Mutating a minibinder against a Pseudomonas phage tail assembly chaperone

The target was a phage tail assembly chaperone from Pseudomonas, possibly just one domain of it, with this sequence: MWARIESSIVAELTDVDPQGRYHKSLIWQACSNDIGLGWSFVDGTFSVPLGDSDETLAANERYWRDGELVSNEWLVTRHRDEQEVGSATTLTDEQYSQLLLYRKELRDWPIHPDFPDSAARPLPPEWLRPKPVT

The starting design was a minibinder of 82 residues: SKNYRFYPSKKDKERILKEFSEIAKKYGVKESDYKDFLDWVFRNGLSHNGPIFPSAFAYFGIPKEELEEFLKLIDEIIEENQ

Co-folded model of the target and the binder:
């Protein structure tokens, strides 16, 4: 995992090596998977924000949730376009209903009783889960 | 939102489609799936840090090595247009 550092603060996280991917003025630091947005990076050391642990956890969970919504939106758009033109849909009605339910659970994640515990995140339908690589 | 959106030119769309289709075909992805996905991406704009391509590669079953190389093309196009 890599963290983009801006003014000694973790401003962005990615799990893809940023080398050669971003403008040269951006500072990227290799980090463990437990590093979060809003953490400080000073003298080569990551640390949690003092007095802001709950706020940092909530920000990380909203960031994750927004990414999930963006990543599967194309499936919603395609299904609606296919229905509008009267063509056969690529997803079944059941798959589409499961997708919409998952997206509703994502939108409602911040009001879930266990938010911001990442272990309690909404789960995607099985057909949306990453395919195994052979 | 803190995410940037970039809307590629026709030339840049053709570069992205060519590279993505070559990768997708190697891994058996249906033409309609990768074309529908890219059509959506182009309408909504490219993101500097978006999860869209990582999630799509996982969904299509394309190896992570292909993703890393493909994202260099995306970054190059975004930088060329900054």

The site centred on a helical stretch of the target, running from about Gly67 to Glu82, together with Trp127, Leu128 and the loop after them. In the starting model, the binder's second and third helices placed Phe37, Trp40, Tyr59 and Phe60 against the target's Trp74. Beside them, binder Pro51 rested on target Gly67, and binder Ile52 on target Val70. The binder's Asp33 and Asp36 formed salt bridges with the target's Arg78, and its Arg43 formed one with the target's Asp81. Further away, binder Asn49, Leu71 and Asp75 met a patch near the target's N-terminus that included Val16, Arg21 and Tyr22.

All the structures and binding effects here were computed, and none was measured. Each mutant was built on the best design so far and compared with it, and every mutation was in the binder.

We began with L71V, in the binder's fourth helix, which gave a poorer predicted binder. Leu71 had lain against the target's Val16 and Arg21, and valine kept both partners. Binder His48 even picked up a backbone hydrogen bond to Arg21, so the contacts did not explain the decline. Valine is shorter than leucine and, being branched close to the backbone, less comfortable in a helix, and either property may have counted against it. Leucine stayed.

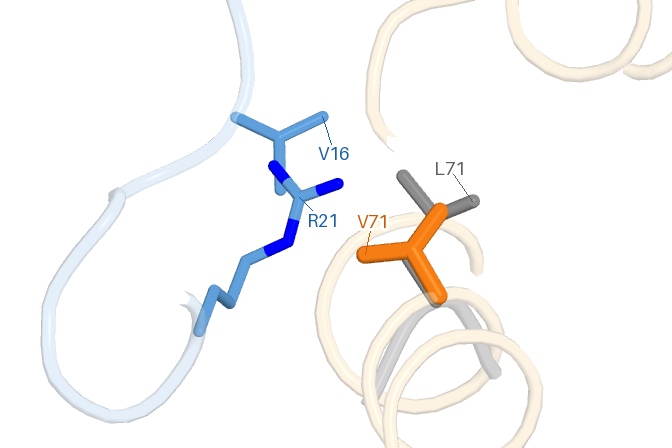
L71V beside target Val16 and Arg21, with the old side chain in gray, the new one in orange and the target's residues in blue. Only one of the repeated predictions is pictured each time, with dashes for its possible hydrogen bonds; some don't hold up in repeat predictions, and the text doesn't count them.

D75Q, one turn along the same helix, also made a poorer predicted binder. Asp75 had leaned on the target's Arg21 and formed a salt bridge with it, whereas glutamine held no lasting contact with the target. An amide can make hydrogen bonds, but it offers an arginine no opposite charge. The loss of that attraction was the likely cost, and the aspartate was retained.

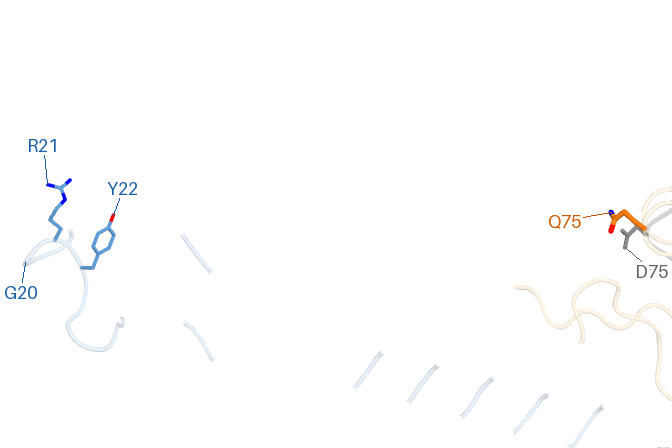
D75Q with target Gly20, Arg21 and Tyr22.

With I52T, in the third helix, the predicted binder was poorer than the best design so far. Isoleucine had made a hydrophobic contact with the target's Val70, which threonine only grazed. Elsewhere, binder His48 and Ser55 gained contacts with target Arg21 and Ser71 respectively, but binder Ala58 came away from target Pro130 and Lys131, and binder Tyr59 from target Trp127. Threonine branches as isoleucine does, yet it is smaller and carries a hydroxyl, which probably made it a weak partner for a nonpolar valine.

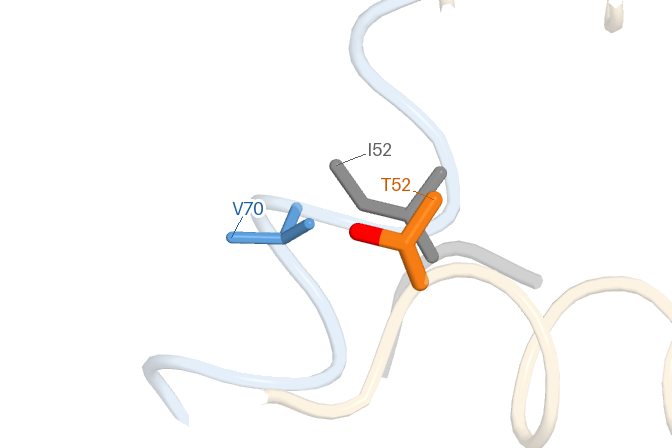
I52T next to target Val70.

D36E, in the second helix, produced a far poorer predicted binder. Asp36 had rested against the target's Arg78 and paired with its charge, while also sitting near the negatively charged Glu82 of the target. The mutant could not be placed on the target with confidence, so there were no new contacts to read. Glutamate keeps the charge and adds just one methylene group, which suggested that the length of the side chain mattered here.

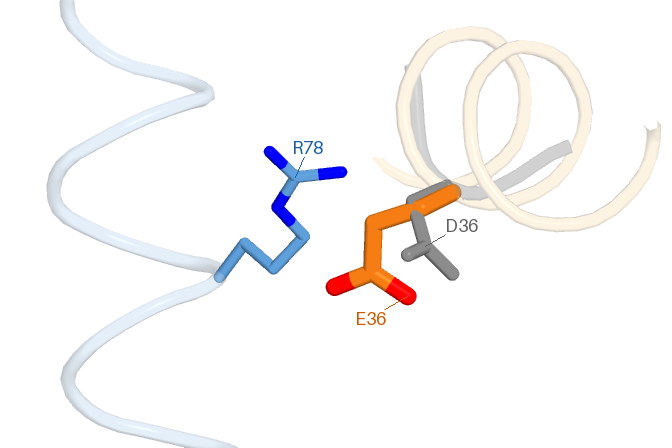
D36E near target Arg78, with the mutant laid onto the earlier design's pose.

I52A returned to position 52, and the result was a much poorer predicted binder. Where isoleucine had reached the target's Val70, alanine offered only a methyl group, and no reliable binding arrangement emerged. Threonine had shortened this side chain and done harm, and alanine shortened it further and did more. Together they pointed to a need for hydrophobic bulk opposite Val70. The starting sequence remained the best design so far.

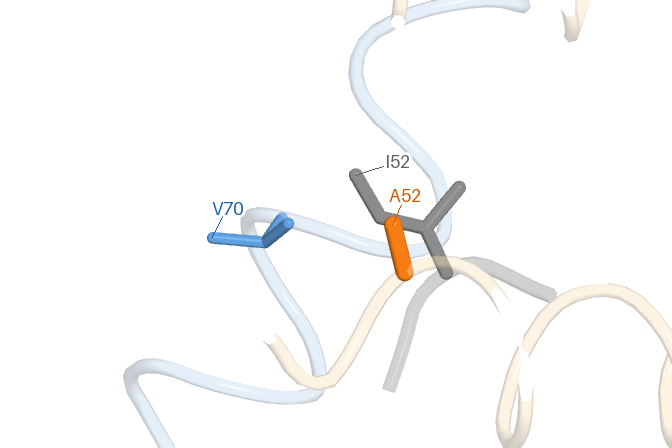
I52A next to target Val70.

The next mutant combined S55N, in the third helix, with K64E, in the fourth, and was a better predicted binder. Ser55 had only brushed the target's Ser71. Asparagine settled against that serine and hydrogen bonded to both it and the target's Glu68, as suits a longer side chain whose amide can both donate and accept. Lys64 had been in faint contact with the target's Asp15, and the glutamate had no persistent partner.

The binder also shifted on the target. Its Tyr59 gained a contact with target Leu75, while its Trp40 lost a hydrogen bond to Thr77, its Arg43 lost the salt bridge to Asp81, and its Ala58 left Pro130. The asparagine's new bonds were a plausible source of the gain, but neither mutation was tested alone, so the credit belonged to the pair. Both were carried forward.

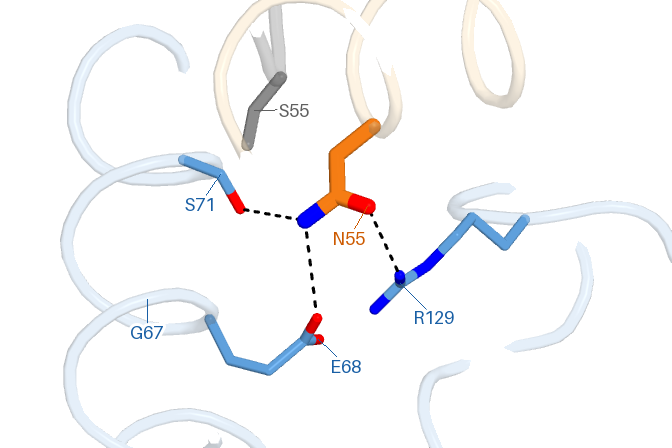
S55N among target Gly67, Glu68, Ser71 and Arg129.

On that background, N49Y, in the loop before the third helix, was a poorer predicted binder. Asn49 had bonded to the target's Glu12 and Tyr22 in the starting design, but by now it had no stable contact, and tyrosine found none either. The binder moved, bringing its Ala58 back to target Pro130 and restoring a backbone hydrogen bond with target Lys131. Those gains left the decline unexplained, and the asparagine was kept.

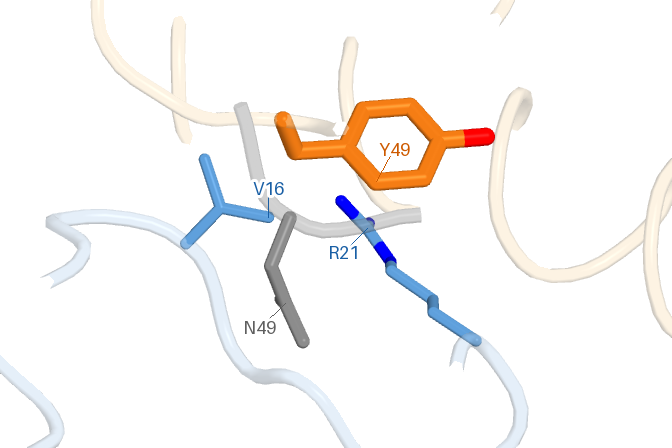
N49Y near target Val16 and Arg21, with the old binder laid onto the new pose.

Y4R together with F37M gave a far poorer predicted binder. Tyr4, in the binder's N-terminal loop, had made no regular contact with the target, while Phe37, in the second helix, had lain against the target's Trp74. The mutant's position on the target was too uncertain to interpret. Methionine is hydrophobic but flexible, and lacks a flat ring to set against a tryptophan. That made F37M the natural suspect, although the added charge at position 4 could not be ruled out.

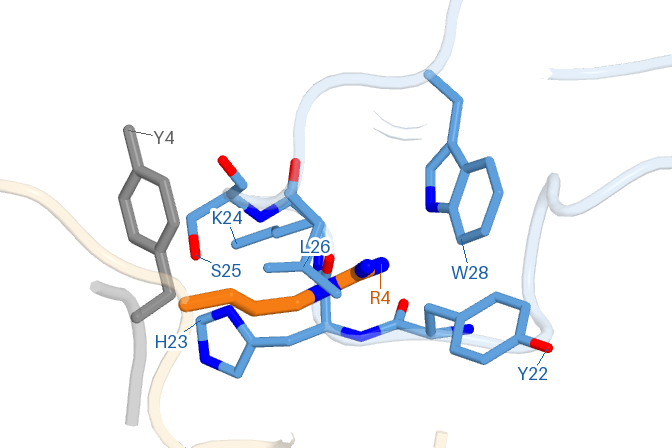
Y4R near target Tyr22, His23, Lys24 and Trp28, with the mutant laid onto the earlier design's pose.

Pairing F6W with F37I likewise yielded a much poorer predicted binder. Phe6 was another loop residue without a consistent partner on the target, and again the calculation found no trustworthy placement for the mutant. Isoleucine may have been the wrong shape to cover the target's Trp74 as Phe37 had, or the larger tryptophan at position 6 may have disturbed the binder itself. Neither of these double mutants was kept.

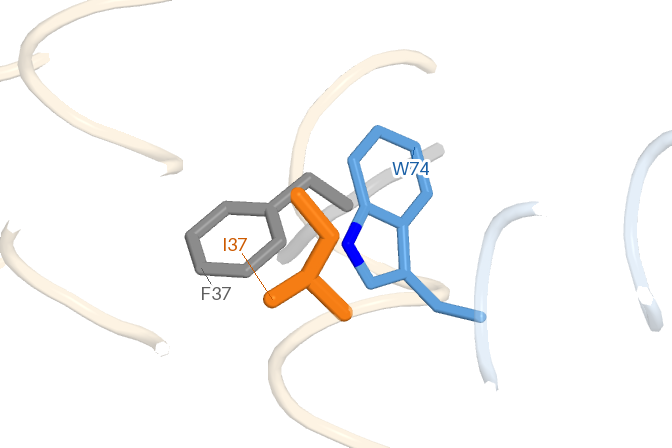
F37I beside target Trp74.

P51A, in the third helix, made a better predicted binder. Proline had sat on the target's Gly67, and alanine sat there too, although the binder as a whole shifted. Glycine has no side chain, so it lets a small residue approach the target's helix closely. Alanine also frees the backbone from proline's ring, which may have allowed a more comfortable fit, though the contacts alone did not show why it helped. This mutant became the best design so far.

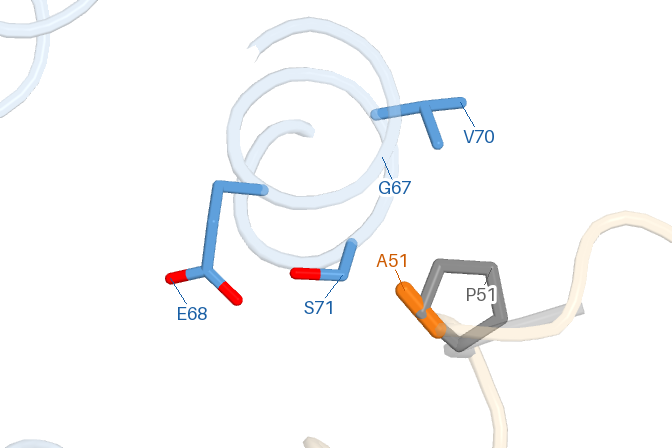
P51A facing target Gly67, Glu68, Val70 and Ser71.

K30E, in the loop before the second helix, gave a better predicted binder as well. Neither lysine nor glutamate held on to any target residue, and the binder's Asp33 and Asp36 actually lost their salt bridges to the target's Arg78. The contacts therefore offered no reason for the improvement. Reversing a charge can act at a distance or within the binder's own fold, but that was only a possibility. Glu30 was carried forward, and the result suggested that those salt bridges were dispensable at this stage.

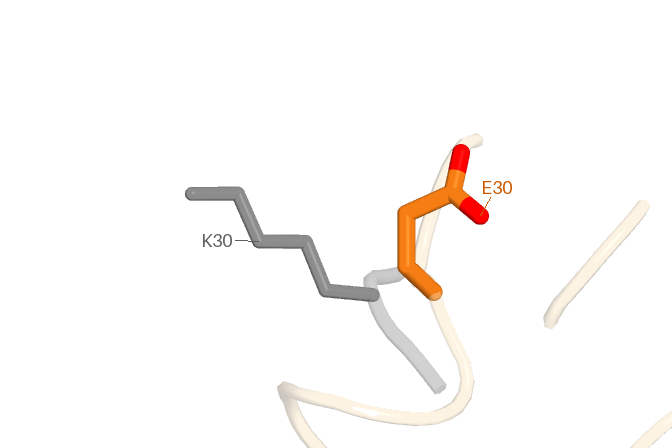
K30E, with the old binder laid onto the new pose and no target residue close enough to draw.

Y4T left the predicted binder about as good as before. Neither the tyrosine nor the threonine engaged the target steadily, so the large ring appeared to add little. This sharpened the suspicion that F37M had caused the earlier drop, but did not settle it, since threonine and arginine are very different replacements. Tyr4 stayed.

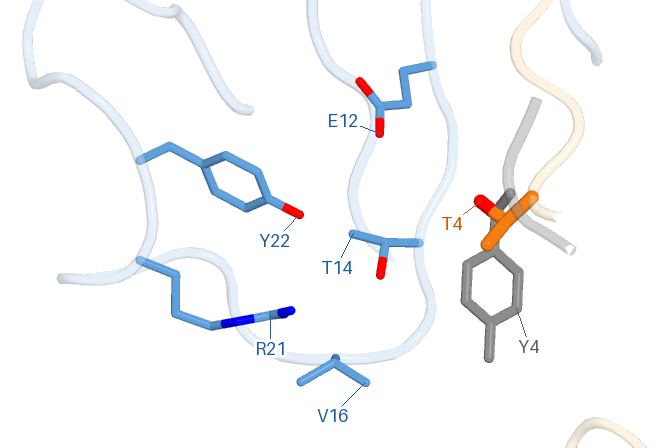
Y4T with target Glu12, Thr14, Val16, Arg21 and Tyr22.

K2Y, in the same loop, was neither a better nor a poorer predicted binder to any clear degree. The position had no regular contact with the target before or after. Trading a positive charge for an aromatic ring apparently mattered little this far from the interface, and the mutation was not adopted.

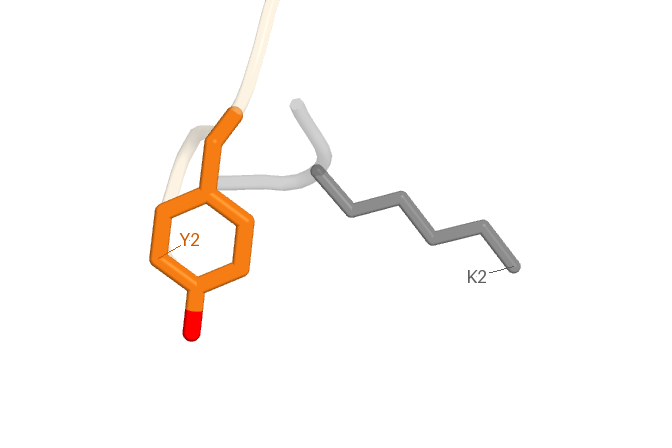
K2Y, with no target residue near enough to be drawn.

D36E was then tried on the updated design, and once more it was a far poorer predicted binder. This time the contacts could be read, and they were unchanged: glutamate, like aspartate, lay against the target's Arg78 and close to the like charge of its Glu82. Since Asp36 no longer had a salt bridge, breaking one could not explain both results. Perhaps the longer side chain fitted badly beside Arg78, or felt more repulsion from Glu82. Whatever the cause, this conservative substitution was costly on both backgrounds.

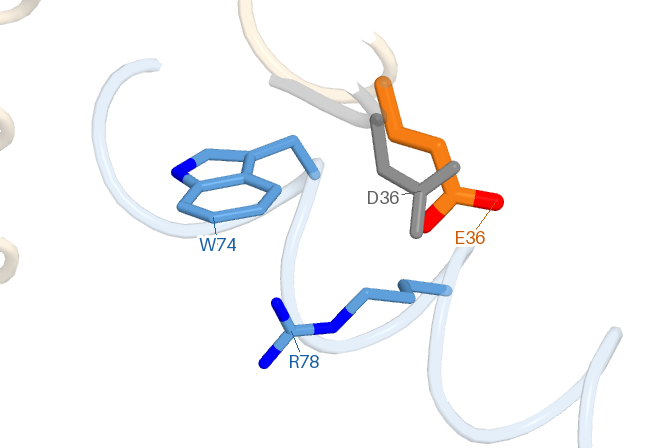
D36E beside target Trp74 and Arg78.

F60L, in the third helix, resulted in a much poorer predicted binder. Phe60 had been one of the rings gathered around the target's Trp74, and with leucine in its place no dependable model of the complex was found. Because this mutation came alone, it gave direct evidence that the position mattered. Leucine is also hydrophobic, so the size or flat aromatic face of phenylalanine was probably what the site needed.

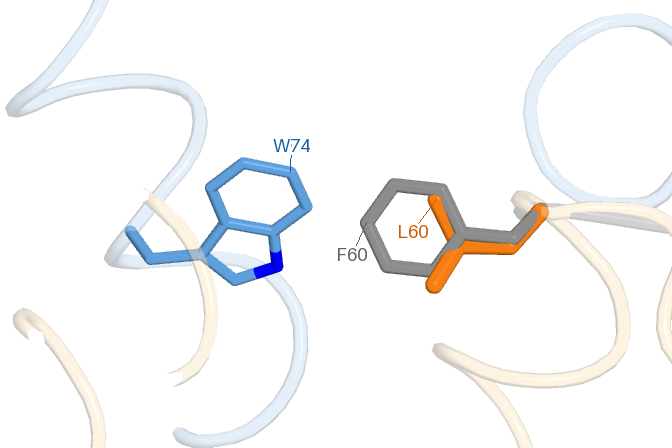
F60L next to target Trp74, with the mutant laid onto the earlier design's pose.

The mutant carrying F37L and Q82H was a poorer predicted binder. Leucine preserved the contact that Phe37 had made with the target's Trp74, and the binder's C-terminal residue had no lasting target contact as either glutamine or histidine. The binder shifted, so that its Asp36 met Trp74 and its Trp40 regained the hydrogen bond to target Thr77, but these additions did not make up the loss. Methionine, isoleucine and leucine at position 37 had now all accompanied a decline. That fitted a preference for an aromatic ring, though each had come with a second mutation.

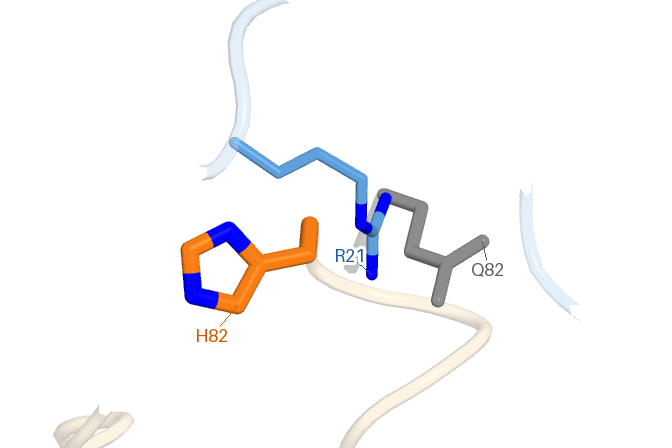
Q82H near target Arg21, with the old binder laid onto the new pose.

With N3E, back in the N-terminal loop, the predicted binder was essentially unchanged in quality. Neither asparagine nor glutamate formed a stable contact with the target. Adding negative charge was thus no general recipe, despite its presence in the K64E and K30E mutants, and Asn3 was left in place.

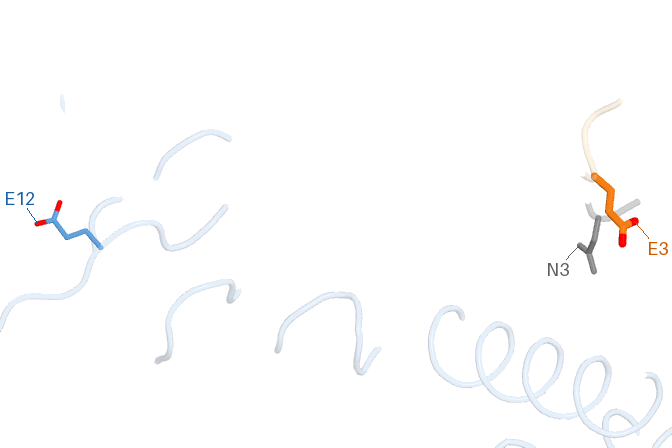
N3E near target Glu12.

The best design overall carried K30E, P51A, S55N and K64E. It was a far better predicted binder than the starting design, its interface was modelled with confidence, and its sequence was: SKNYRFYPSKKDKERILKEFSEIAKKYGVEESDYKDFLDWVFRNGLSHNGAIFPNAFAYFGIPEEELEEFLKLIDEIIEENQ

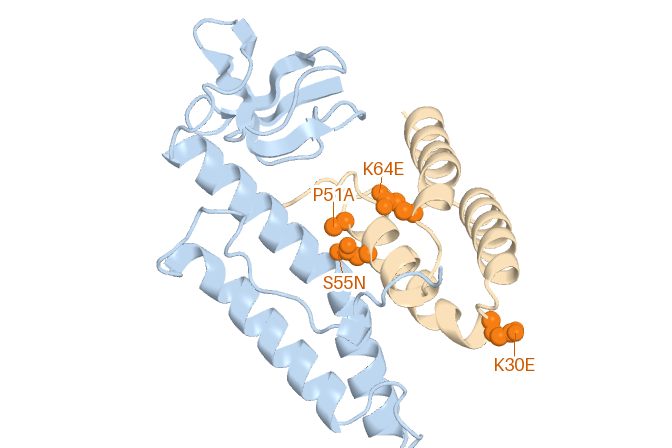
The whole final complex, with the target in pale blue, the binder in pale orange and the side chains that differ from the start as orange spheres.

Above all, the predictions favored a set of aromatic side chains around the target's Trp74, supplied by binder Phe37, Trp40, Tyr59 and Phe60. In the final model, Trp40 also covered target Val70, Glu73 and Thr77, while Tyr59 reached target Leu75, Trp127 and Leu128 and hydrogen bonded to Arg78. The case for a ring was firmest at position 60 and suggestive at 37, and at 40 and 59 it rested on contacts alone.

Around that core, they favored a bulky hydrophobic isoleucine at binder position 52 against target Val70, a small alanine at 51 over Gly67, and the short aspartate at 36 beside Arg78. Asparagine at 55 suited the target's polar Glu68 and Ser71, although its benefit was seen only together with Glu64. Glutamate at 30 was favored without any direct contact. The binder's Leu71 and Asp75 were preferred when tested early on, but neither featured in the final interface, and single mutations at positions 2 to 4 made little difference.

The changes to avoid, by these predictions, were replacing the rings at Trp74 with aliphatic side chains, shrinking residue 52, lengthening residue 36, and putting tyrosine at 49. Side chains that matched the shape of the target's helical face appeared to matter more than keeping the salt bridges around it.